# Shaping a minibinder for a Pseudomonas pilus chaperone

The target, a putative pilus chaperone from Pseudomonas: MNLATRLYGACALAGLCALAPQAWAQALDIIPIAQALEAGQRTASFTLTNRADHETRVQVRSFQWRQANNQDELEPTQALLVSPPFASIAPGQSQTVRILLRQAPAAGEQAYRVIFDQLPDADPSKVALDFRLTVPVFASAPARAKADVQWHAAQENGQWYLLAHNAGQAHAQLANLTLATADGHKLKLSRPALPYLLAGQDGRWLITPSASGLQGGARLHLTTVGRGTAMDSWLTLDQGR

The starting binder, 66 residues long: MKYKEFRKEIKKLLKKYKKNDTVEFDISDNGRFFIEFELNDGDKDARKILSEIFEEIQKLLKKLEE

Computed backbone of the complex, before any changes:
Amino acid sequence: MNLATRLYGACALAGLCALAPQAWAQALDIIPIAQALEAGQRTASFTLTNRADHETRVQVRSFQWRQANNQDELEPTQALLVSPPFASIAPGQSQTVRILLRQAPAAGEQAYRVIFDQLPDADPSKVALDFRLTVPVFASAPARAKADVQWHAAQENGQWYLLAHNAGQAHAQLANLTLATADGHKLKLSRPALPYLLAGQDGRWLITPSASGLQGGARLHLTTVGRGTAMDSWLTLDQGR
Amino acid sequence: MKYKEFRKEIKKLLKKYKKNDTVEFDISDNGRFFIEFELNDGDKDARKILSEIFEEIQKLLKKLEE
């Protein structure tokens, strides 16, 4: 008989499993995997469930989340408080972790990350692999904050770039970002889409040309399916100078 | 399987998921071996993908005991 995990993709498992303990793995289930504090909301919670067969210790920390130079930056903060900052969770048991936003945002949306760090077992013979989960928390000012991602394709120093600017008051999700030529050939970007583009921030990707090259005035097909920026549109490459 | 090989197999497993925008991964293997997950709340399948990864990790853990 297999020990089924609590994660839903595994519920079809069946069979006889060995009696050896699963002490090598930590299975910390966190619900929800993201939080949004709407206008007027200052608190929210997470439920941490220990799916392992042994006690699991967790440290919880909060960070201000900013984006600069096309990268995420995290800085410890007192603006979003967590309680408790440490917990020991017995097998099969749950722990509530609460967050408190000390002050409502003055305008727009503020972004945070909460990190759930599974601490090493005091008995090193029992744990082979630990997990750290990083969960977004967004706190919005007044209602109707929306993303407004503006896309451009431009040439810089002889190379073509896909550029994004979020002119909105809320983050955008950039899931499944693709860029293709007019005849449907997908172009490679220098890195995967950012999962998030925070309000007021910029994204920048080097475009690898197709075999036929890229010319000013050419049209490219852009698609994304993220919340706040789902898009199926056409970009025209700027005329080079 | 010895622990060094186990760590290599975990890294190999996660490379199969690296094109996945739903969950981002980083592995620390300097003293303490752990996986950092960054979860994307705009993907309804994030929990399903985590379940699949944990199932594969469990398979590798059984081989470590052999």
């Amino acid at each position: 008989m297999n020990l089924a995990t609590r994660l839903y993709g595994a519920c079809a498992l069946a069979g006889l499993c060995a009696l050896a303990p699963q002490a090598w793995a930590q299975a910390l289930d966190i619900i929800p995997i993201a939080q949004a504090l709407e206008a007027g909301q200052r608190t929210a919670s997470f439920t941490l469930t220990n799916r392992a067969d042994h006690e699991t210790r967790v440290q919880v920390r909060s960070f201000q989340w900013r984006q600069a130079n096309n990268q995420d930056e995290l800085e410890p903060t007192q603006a979003l408080l967590v309680s408790p900052p440490f917990a020991s969770i017995a097998p099969g048991q749950s722990q509530t972790v609460r967050i408190l936003l000390r002050q409502a945002p003055a305008a727009g949306e503020q972004a945070y990350r909460v990190i759930f760090d599974q601490l090493p077992d005091a008995d090193p013979s029992k744990v082979a692999l630990d997990f750290r989960l990083t969960v977004p928390v967004f706190a919005s000012a007044p209602a109707r904050a929306k993303a407004d991602v503006q896309w451009h394709a431009a040439q810089e120093n002889g190379q073509w770039y896909l550029l994004a600017h979020n002119a909105g008051q809320a983050h955008a999700q950039l899931a499944n970002l693709t860029l293709a030529t007019a005849d449907g050939h997908k172009l490679k970007l220098s890195r995967p889409a950012l999962p998030y583009l925070l309000a007021g921030q910029d994204g920048r990707w080097l475009i690898t040309p197709s075999a036929s090259g890229l010319q000013g005035g050419a049209r490219l097909h852009l698609t994304t399916v993220g919340r706040g920026t789902a898009m199926d549109s056409w970009l025209t490459l700027d005329q080079g100078r | 399987m010895k622990y060094k090989e186990f760590r290599k197999e975990i890294k190999k497993l996660l490379k199969k998921y690296k094109k996945n925008d739903t969950v981002e991964f980083d592995i620390s293997d300097n003293g303490r071996f752990f996986i950092e997950f960054e979860l994307n709340d705009g993907d309804k399948d994030a929990r399903k993908i985590l379940s699949e990864i944990f199932e594969e990790i469990q398979k590798l853990l059984k081989k470590l005991e052999e």

The site centers on a target strand where hydrophobic L129, F131 and L133 alternate with polar D130, R132 and T134. The binder's second strand pairs with it through backbone hydrogen bonds, and its second helix reaches the target's D29 to I33.

Nothing here was measured: all structures and outcomes come from computer prediction. Each design changes the working design, the best so far, which at first is the starting binder.

## 1. I10K

Binder I10, in the first helix, grazes target L129. What happens to binding in the I10K variant?

Result: It likely goes down. K10 finds no steady partner, and binder I35 and F37 lose their packing on target F131. A charge probably sits poorly beside this hydrophobic patch. The change is dropped.

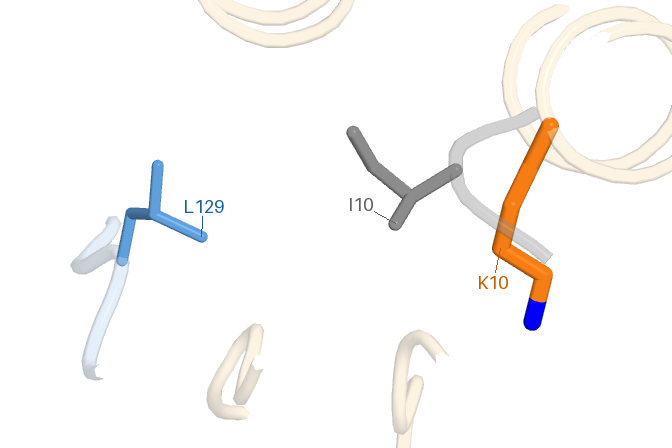
I10K beside target L129, with the old side chain gray, the new one orange and target residues blue. Throughout, dashed lines are the polar contacts of just the one model drawn; the description keeps to bonds found in a majority of the models.

## 2. N40P, R47Q, S51F

Binder loop residue N40 brushes target Q173, P195 and Y196. In the second helix, R47 salt-bridges target D29, hydrogen-bonds to the I30 backbone and packs on I31 and I33, while S51 has no steady contact. What do N40P, R47Q and S51F do to the strength of the complex?

Result: They are predicted to weaken it greatly. The binder's placement is too uncertain to read contacts or single out a cause. All are dropped.

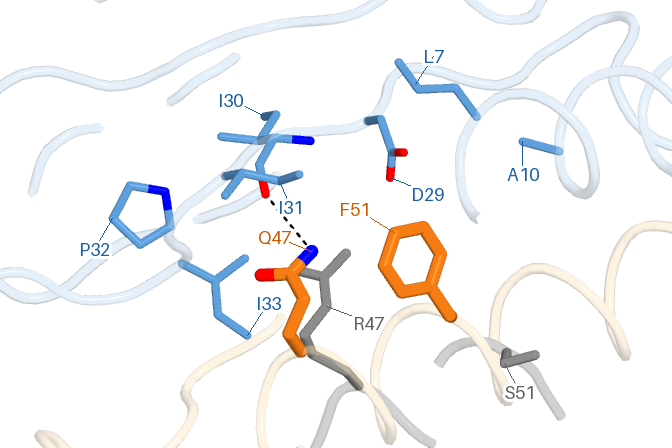
R47Q and S51F with target D29, I30, I31 and I33.

## 3. F37H, D41N, L61F

Binder strand residue F37 packs on target F131 and L133. Loop residue D41 touches target A34 and hydrogen-bonds to Q173 and Y196, and helix residue L61 skims target A25 and A128. Do F37H, D41N and L61F hurt or help binding?

Result: They hurt, in the prediction. The binder shifts, and F61 packs on target V127 to L129. H37 keeps its backbone bonds but loses its packing, and N41 bonds only through its backbone. Polar histidine may suit the hydrophobic patch poorly, though the effects cannot be separated. None is kept.

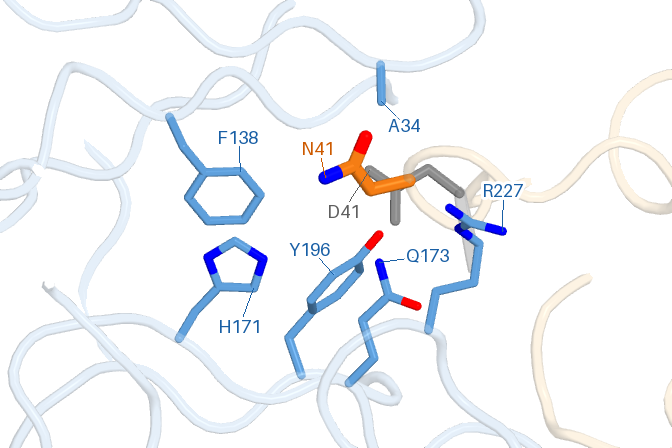
D41N with target A34, Q173 and Y196.

## 4. E36D, F37I, R47Q

Binder E36 lies against target R132, F37 against F131 and L133, and R47 against D29 to I33. How would binding shift if the binder took on E36D, F37I and R47Q?

Result: It would probably not shift, although the pose does. D36 still meets target R132, I37 holds L133 without F131, and Q47 loses only the salt bridge. The retained contacts apparently suffice in this combination. The working design stands.

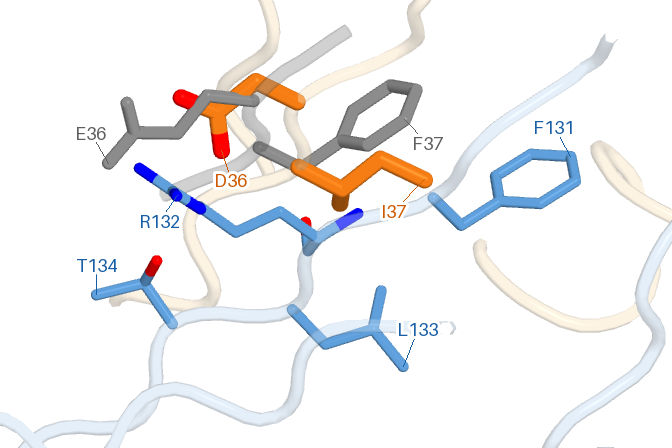
F37I and E36D with target F131 to T134.

## 5. F34Y, D41I, R47Q

Binder strand residue F34 packs on target D130 and R132. D41 bonds to target Q173 and Y196, and R47 to D29 and I30. What happens to binding with F34Y, D41I and R47Q?

Result: It likely goes down. In a shifted pose, Y34 touches only target D130, I41 only Y196 and Q47 only I33. Losing polar anchors at both 41 and 47 may be the cost. These are set aside.

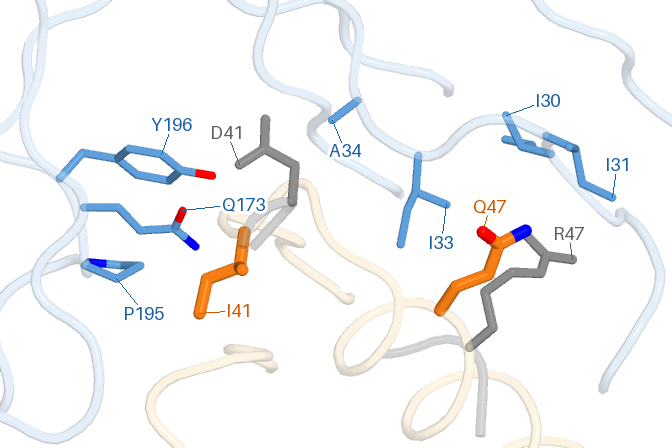
D41I and R47Q with target I30, I33, Q173 and Y196.

## 6. L61S

Binder L61, late in the second helix, makes only glancing contact with target A25 and A128. What does L61S do to the strength of the complex?

Result: It strengthens the modelled complex. S61 has no steady contact, but binder I10 now packs on target L129, and N40 hydrogen-bonds to target R113 and packs on P195. The benefit seems indirect, with a smaller side chain perhaps letting the binder settle. L61S enters the working design.

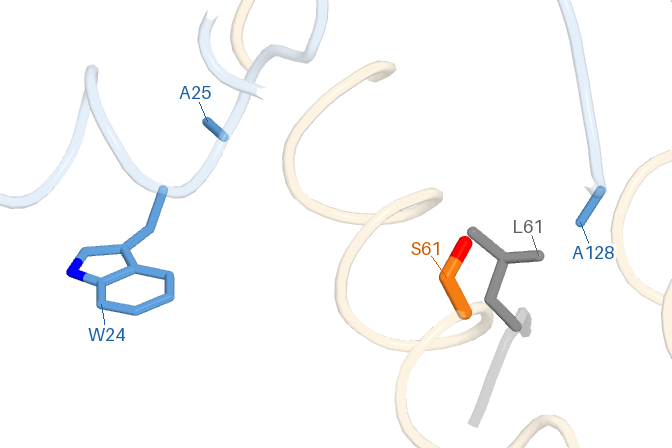
L61S with target W24, A25 and A128.

## 7. F37I, R47Q, I57F

Binder F37 rests on target F131 and L133, R47 on I30, I31 and I33, and helix residue I57 on L129 and F131. Do F37I, R47Q and I57F hurt or help binding?

Result: They are expected to hurt. I37 keeps its contacts, Q47 retains only target I33, and F57 leaves F131 for A25 and A128 as the binder moves. The first two changes were tolerated in design 4, so the bulkier F57 is a suspect, though the background differs. None is kept.

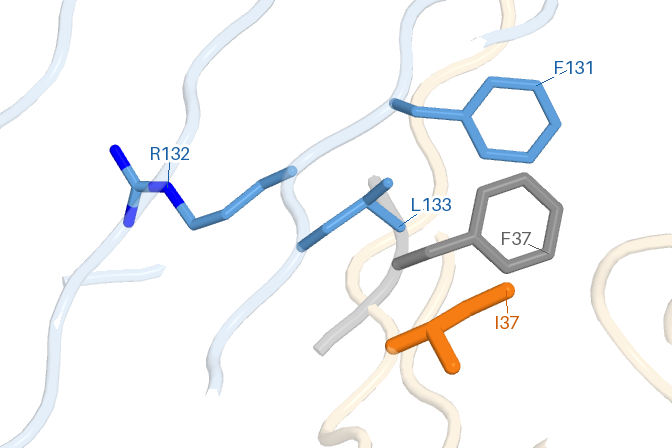
F37I with target F131, R132 and L133, the old binder laid onto the new pose.

## 8. F37I, E38T, E56D

Binder F37 packs on target F131 and L133. E38 salt-bridges target R113 but sits near the like-charged D72, and helix residue E56 has no steady contact. How would binding shift with F37I, E38T and E56D?

Result: It would likely weaken sharply. T38 trades the salt bridge for packing on target T134, I37 keeps its contacts, D56 gains none, and binder I10 leaves target L129. These modest differences do not explain so large a drop. All are discarded.

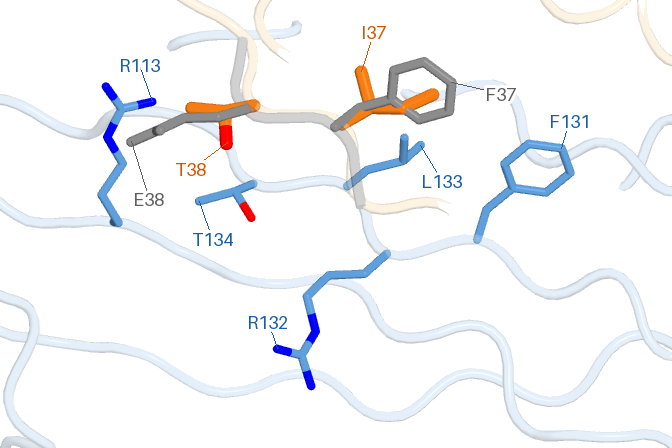
F37I and E38T with target R113, F131, L133 and T134.

## 9. Y3V, I35M, F54Y

Binder Y3, in the first helix, packs on target A128 and bonds to its backbone. Strand residue I35 touches target L129 and F131, and helix residue F54 touches Q26 and F131. What happens to binding with Y3V, I35M and F54Y?

Result: It likely goes down. M35 preserves its contacts and Y54 bonds to the target L28 backbone, but V3 loses A128 and binder N40 loses its bond to target R113. Valine may be too short to reach A128. The working design stands.

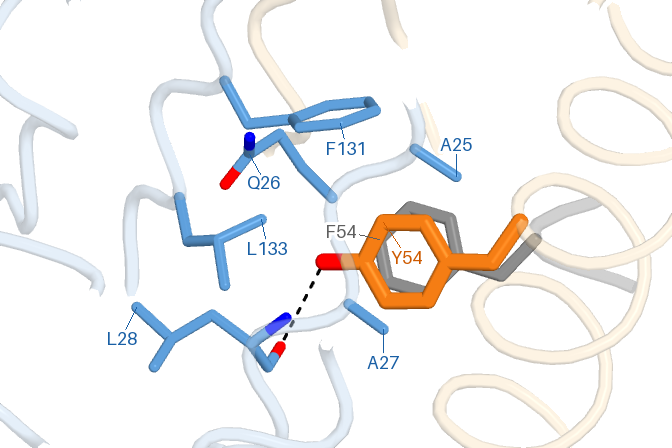
F54Y with target Q26, A27, L28 and F131.

## 10. F33W

Binder F33 packs on target L129 and pairs its backbone with D130. What does F33W do to the strength of the complex?

Result: It is predicted to weaken it. W33 still touches target L129, but the backbone pairing goes, as does binder I10's packing on L129. The larger ring probably crowds this end of the strand. F33 stays.

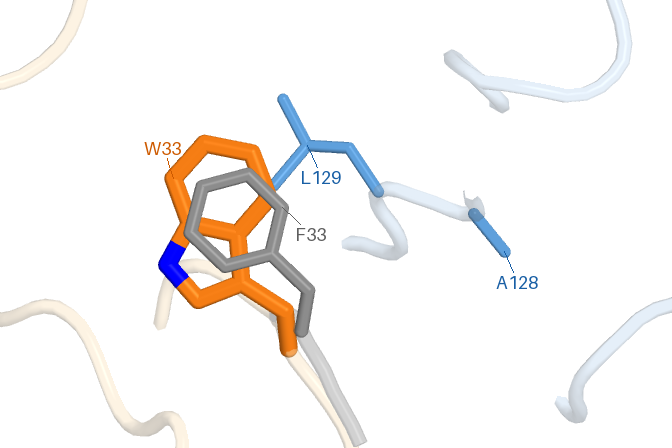
F33W with target A128 and L129.

## 11. F34Y, E38S, F54I

Binder F34 packs on target D130, E38 sits between the opposite charges of R113 and D72, and F54 touches Q26 and F131. Do F34Y, E38S and F54I hurt or help binding?

Result: They help, by prediction. Y34 keeps target D130, S38 sheds both salt bridge and repulsion, and I54 packs on target A27, D29, R51 and F131. Branched isoleucine may fit here better than a ring, but no change is tested alone. All three join the working design.

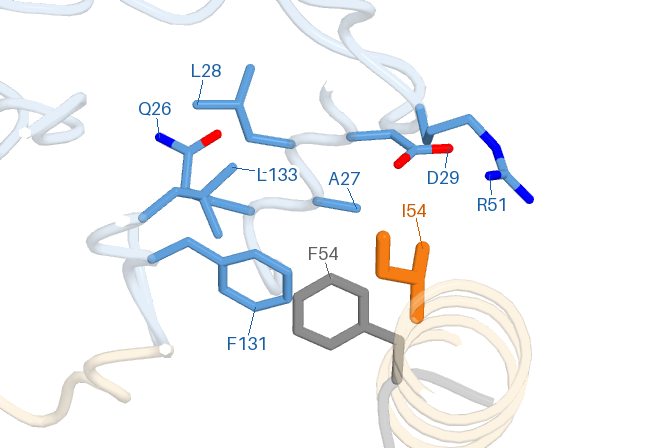
F54I with target A27, D29, R51 and F131.

## 12. Y34L, G42T, S51F

Binder Y34 packs on target D130. Loop residue G42 grazes target Q173 and R227, and S51 grazes D29. How would binding shift with Y34L, G42T and S51F?

Result: It would likely weaken. All three gain packing: L34 on target F131 and R132, T42 on Q173 and A175, and F51 on W24, D29 and R51. Yet binder Y3 and F6 lose target A128, so the added contact may come at the first helix's expense. None is kept.

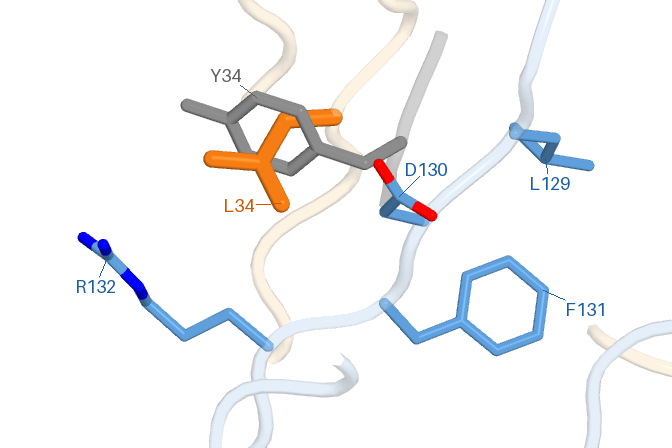
Y34L with target D130, F131 and R132.

## 13. I35L, E36F, D43S

Binder I35 packs on target L129 and pairs with the D130 and R132 backbone. E36 salt-bridges target R132, and loop residue D43 has no steady partner. What happens to binding with I35L, E36F and D43S?

Result: It likely falls steeply. The binder moves, L35 loses its backbone bonds, F36 touches target R132 without a salt bridge, and S43 brushes I33. Isoleucine favors strands more than leucine does, so weaker pairing may compound the lost charge. All are dropped.

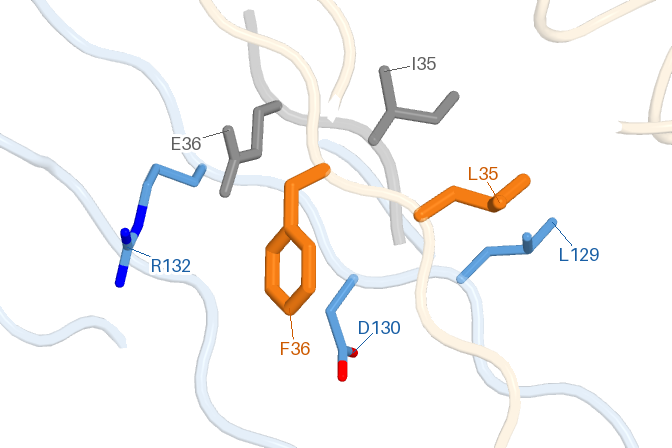
I35L and E36F with target L129, D130 and R132.

## 14. R32E, G42E, Q58G

Binder loop residue R32 salt-bridges target D117 and D130, bonds to the Q118 backbone and packs on P120, though it lies near target R132. G42 skims target Q173 and R227, and helix residue Q58 touches target A27 and the R51 backbone. What do R32E, G42E and Q58G do to the strength of the complex?

Result: They weaken the modelled complex severely. The pose shifts, E42 reaches target P32 and I33, and E32 and G58 make no steady contact. Two aspartates would plausibly repel E32, and glycine may loosen the helix. The working design stands.

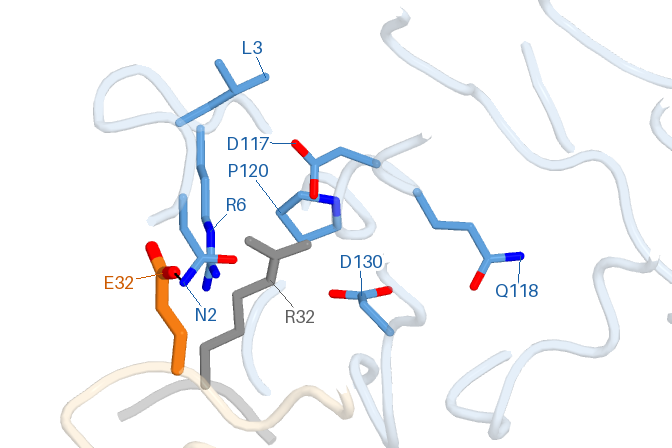
R32E with target D117, Q118, P120 and D130.

## 15. Y3I, E55D, E65N

Binder Y3 packs on and bonds to target A128. Helix residue E55 salt-bridges target R51, and E65, in the tail, grazes target P21. Do Y3I, E55D and E65N hurt or help binding?

Result: They are predicted to help. I3 gives up the hydrogen bond but packs on target A23 and A128, and D55 keeps the salt bridge. N65 packs on target Q22 and bonds to the A23 backbone. Both binder ends now hold the same target loop, which may explain the gain. All three are carried forward.

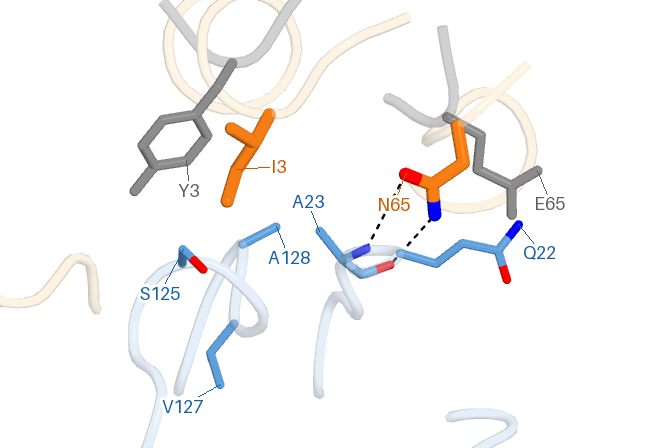
Y3I and E65N with target Q22, A23 and A128.

## 16. S51F

Binder S51 lightly touches target R51. How would binding shift if the binder took on S51F?

Result: It would likely weaken drastically. F51 packs on target D29, but the binder moves: R47 loses its bond to target I30, I54 leaves D29, and I10 leaves L129. The ring seems to wedge the helix away, consistent with the losses in designs 2 and 12. S51 stays.

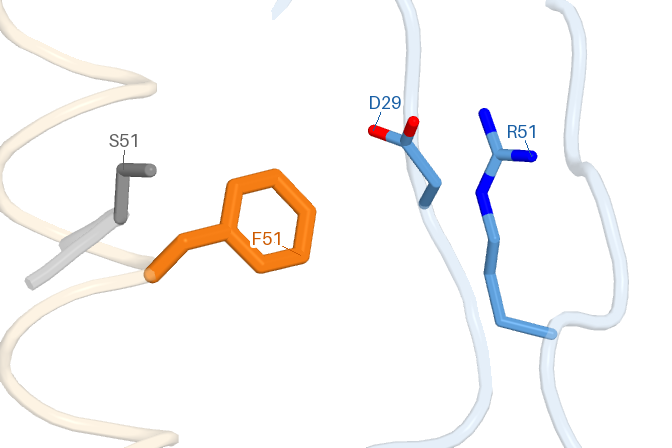
S51F with target D29 and R51.

## What this target wants

The best binder is design 15, combining L61S, F34Y, E38S, F54I, Y3I, E55D and E65N. Its interface is confidently modelled, and it is predicted to bind far better than the start.

Its sequence: MKIKEFRKEIKKLLKKYKKNDTVEFDISDNGRFYIEFSLNDGDKDARKILSEIIDEIQKLSKKLNE

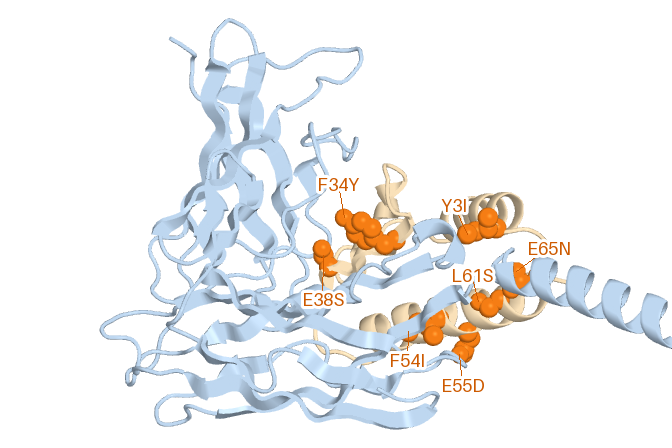
The final complex, target pale blue and binder pale orange, with side chains that differ from the start as orange spheres.

The predictions favor intact backbone pairing of binder F33, I35, F37 and L39 with target D130, R132 and T134. Beside it, they favor moderately sized hydrophobic side chains against target L129, F131 and L133: isoleucine at binder 10, 35, 54 and 57, and phenylalanine at 33 and 37.

Around this core, the favored design matches charges, with binder R32 facing target D117 and D130, binder R47 facing D29, and an acid at binder 55 facing target R51. Binder N40 and D41 supply hydrogen bonds to target R113 and Q173, while I3 and N65 hold target A23. Glutamine at binder 47 is tolerated in one combination.

The predictions favor small residues at binder 51 and 61. Single changes argue against lysine at 10, tryptophan at 33 and phenylalanine at 51. Combined changes warn, less directly, against an acid at 32, leucine at 35 with phenylalanine at 36, and extra bulk at 57.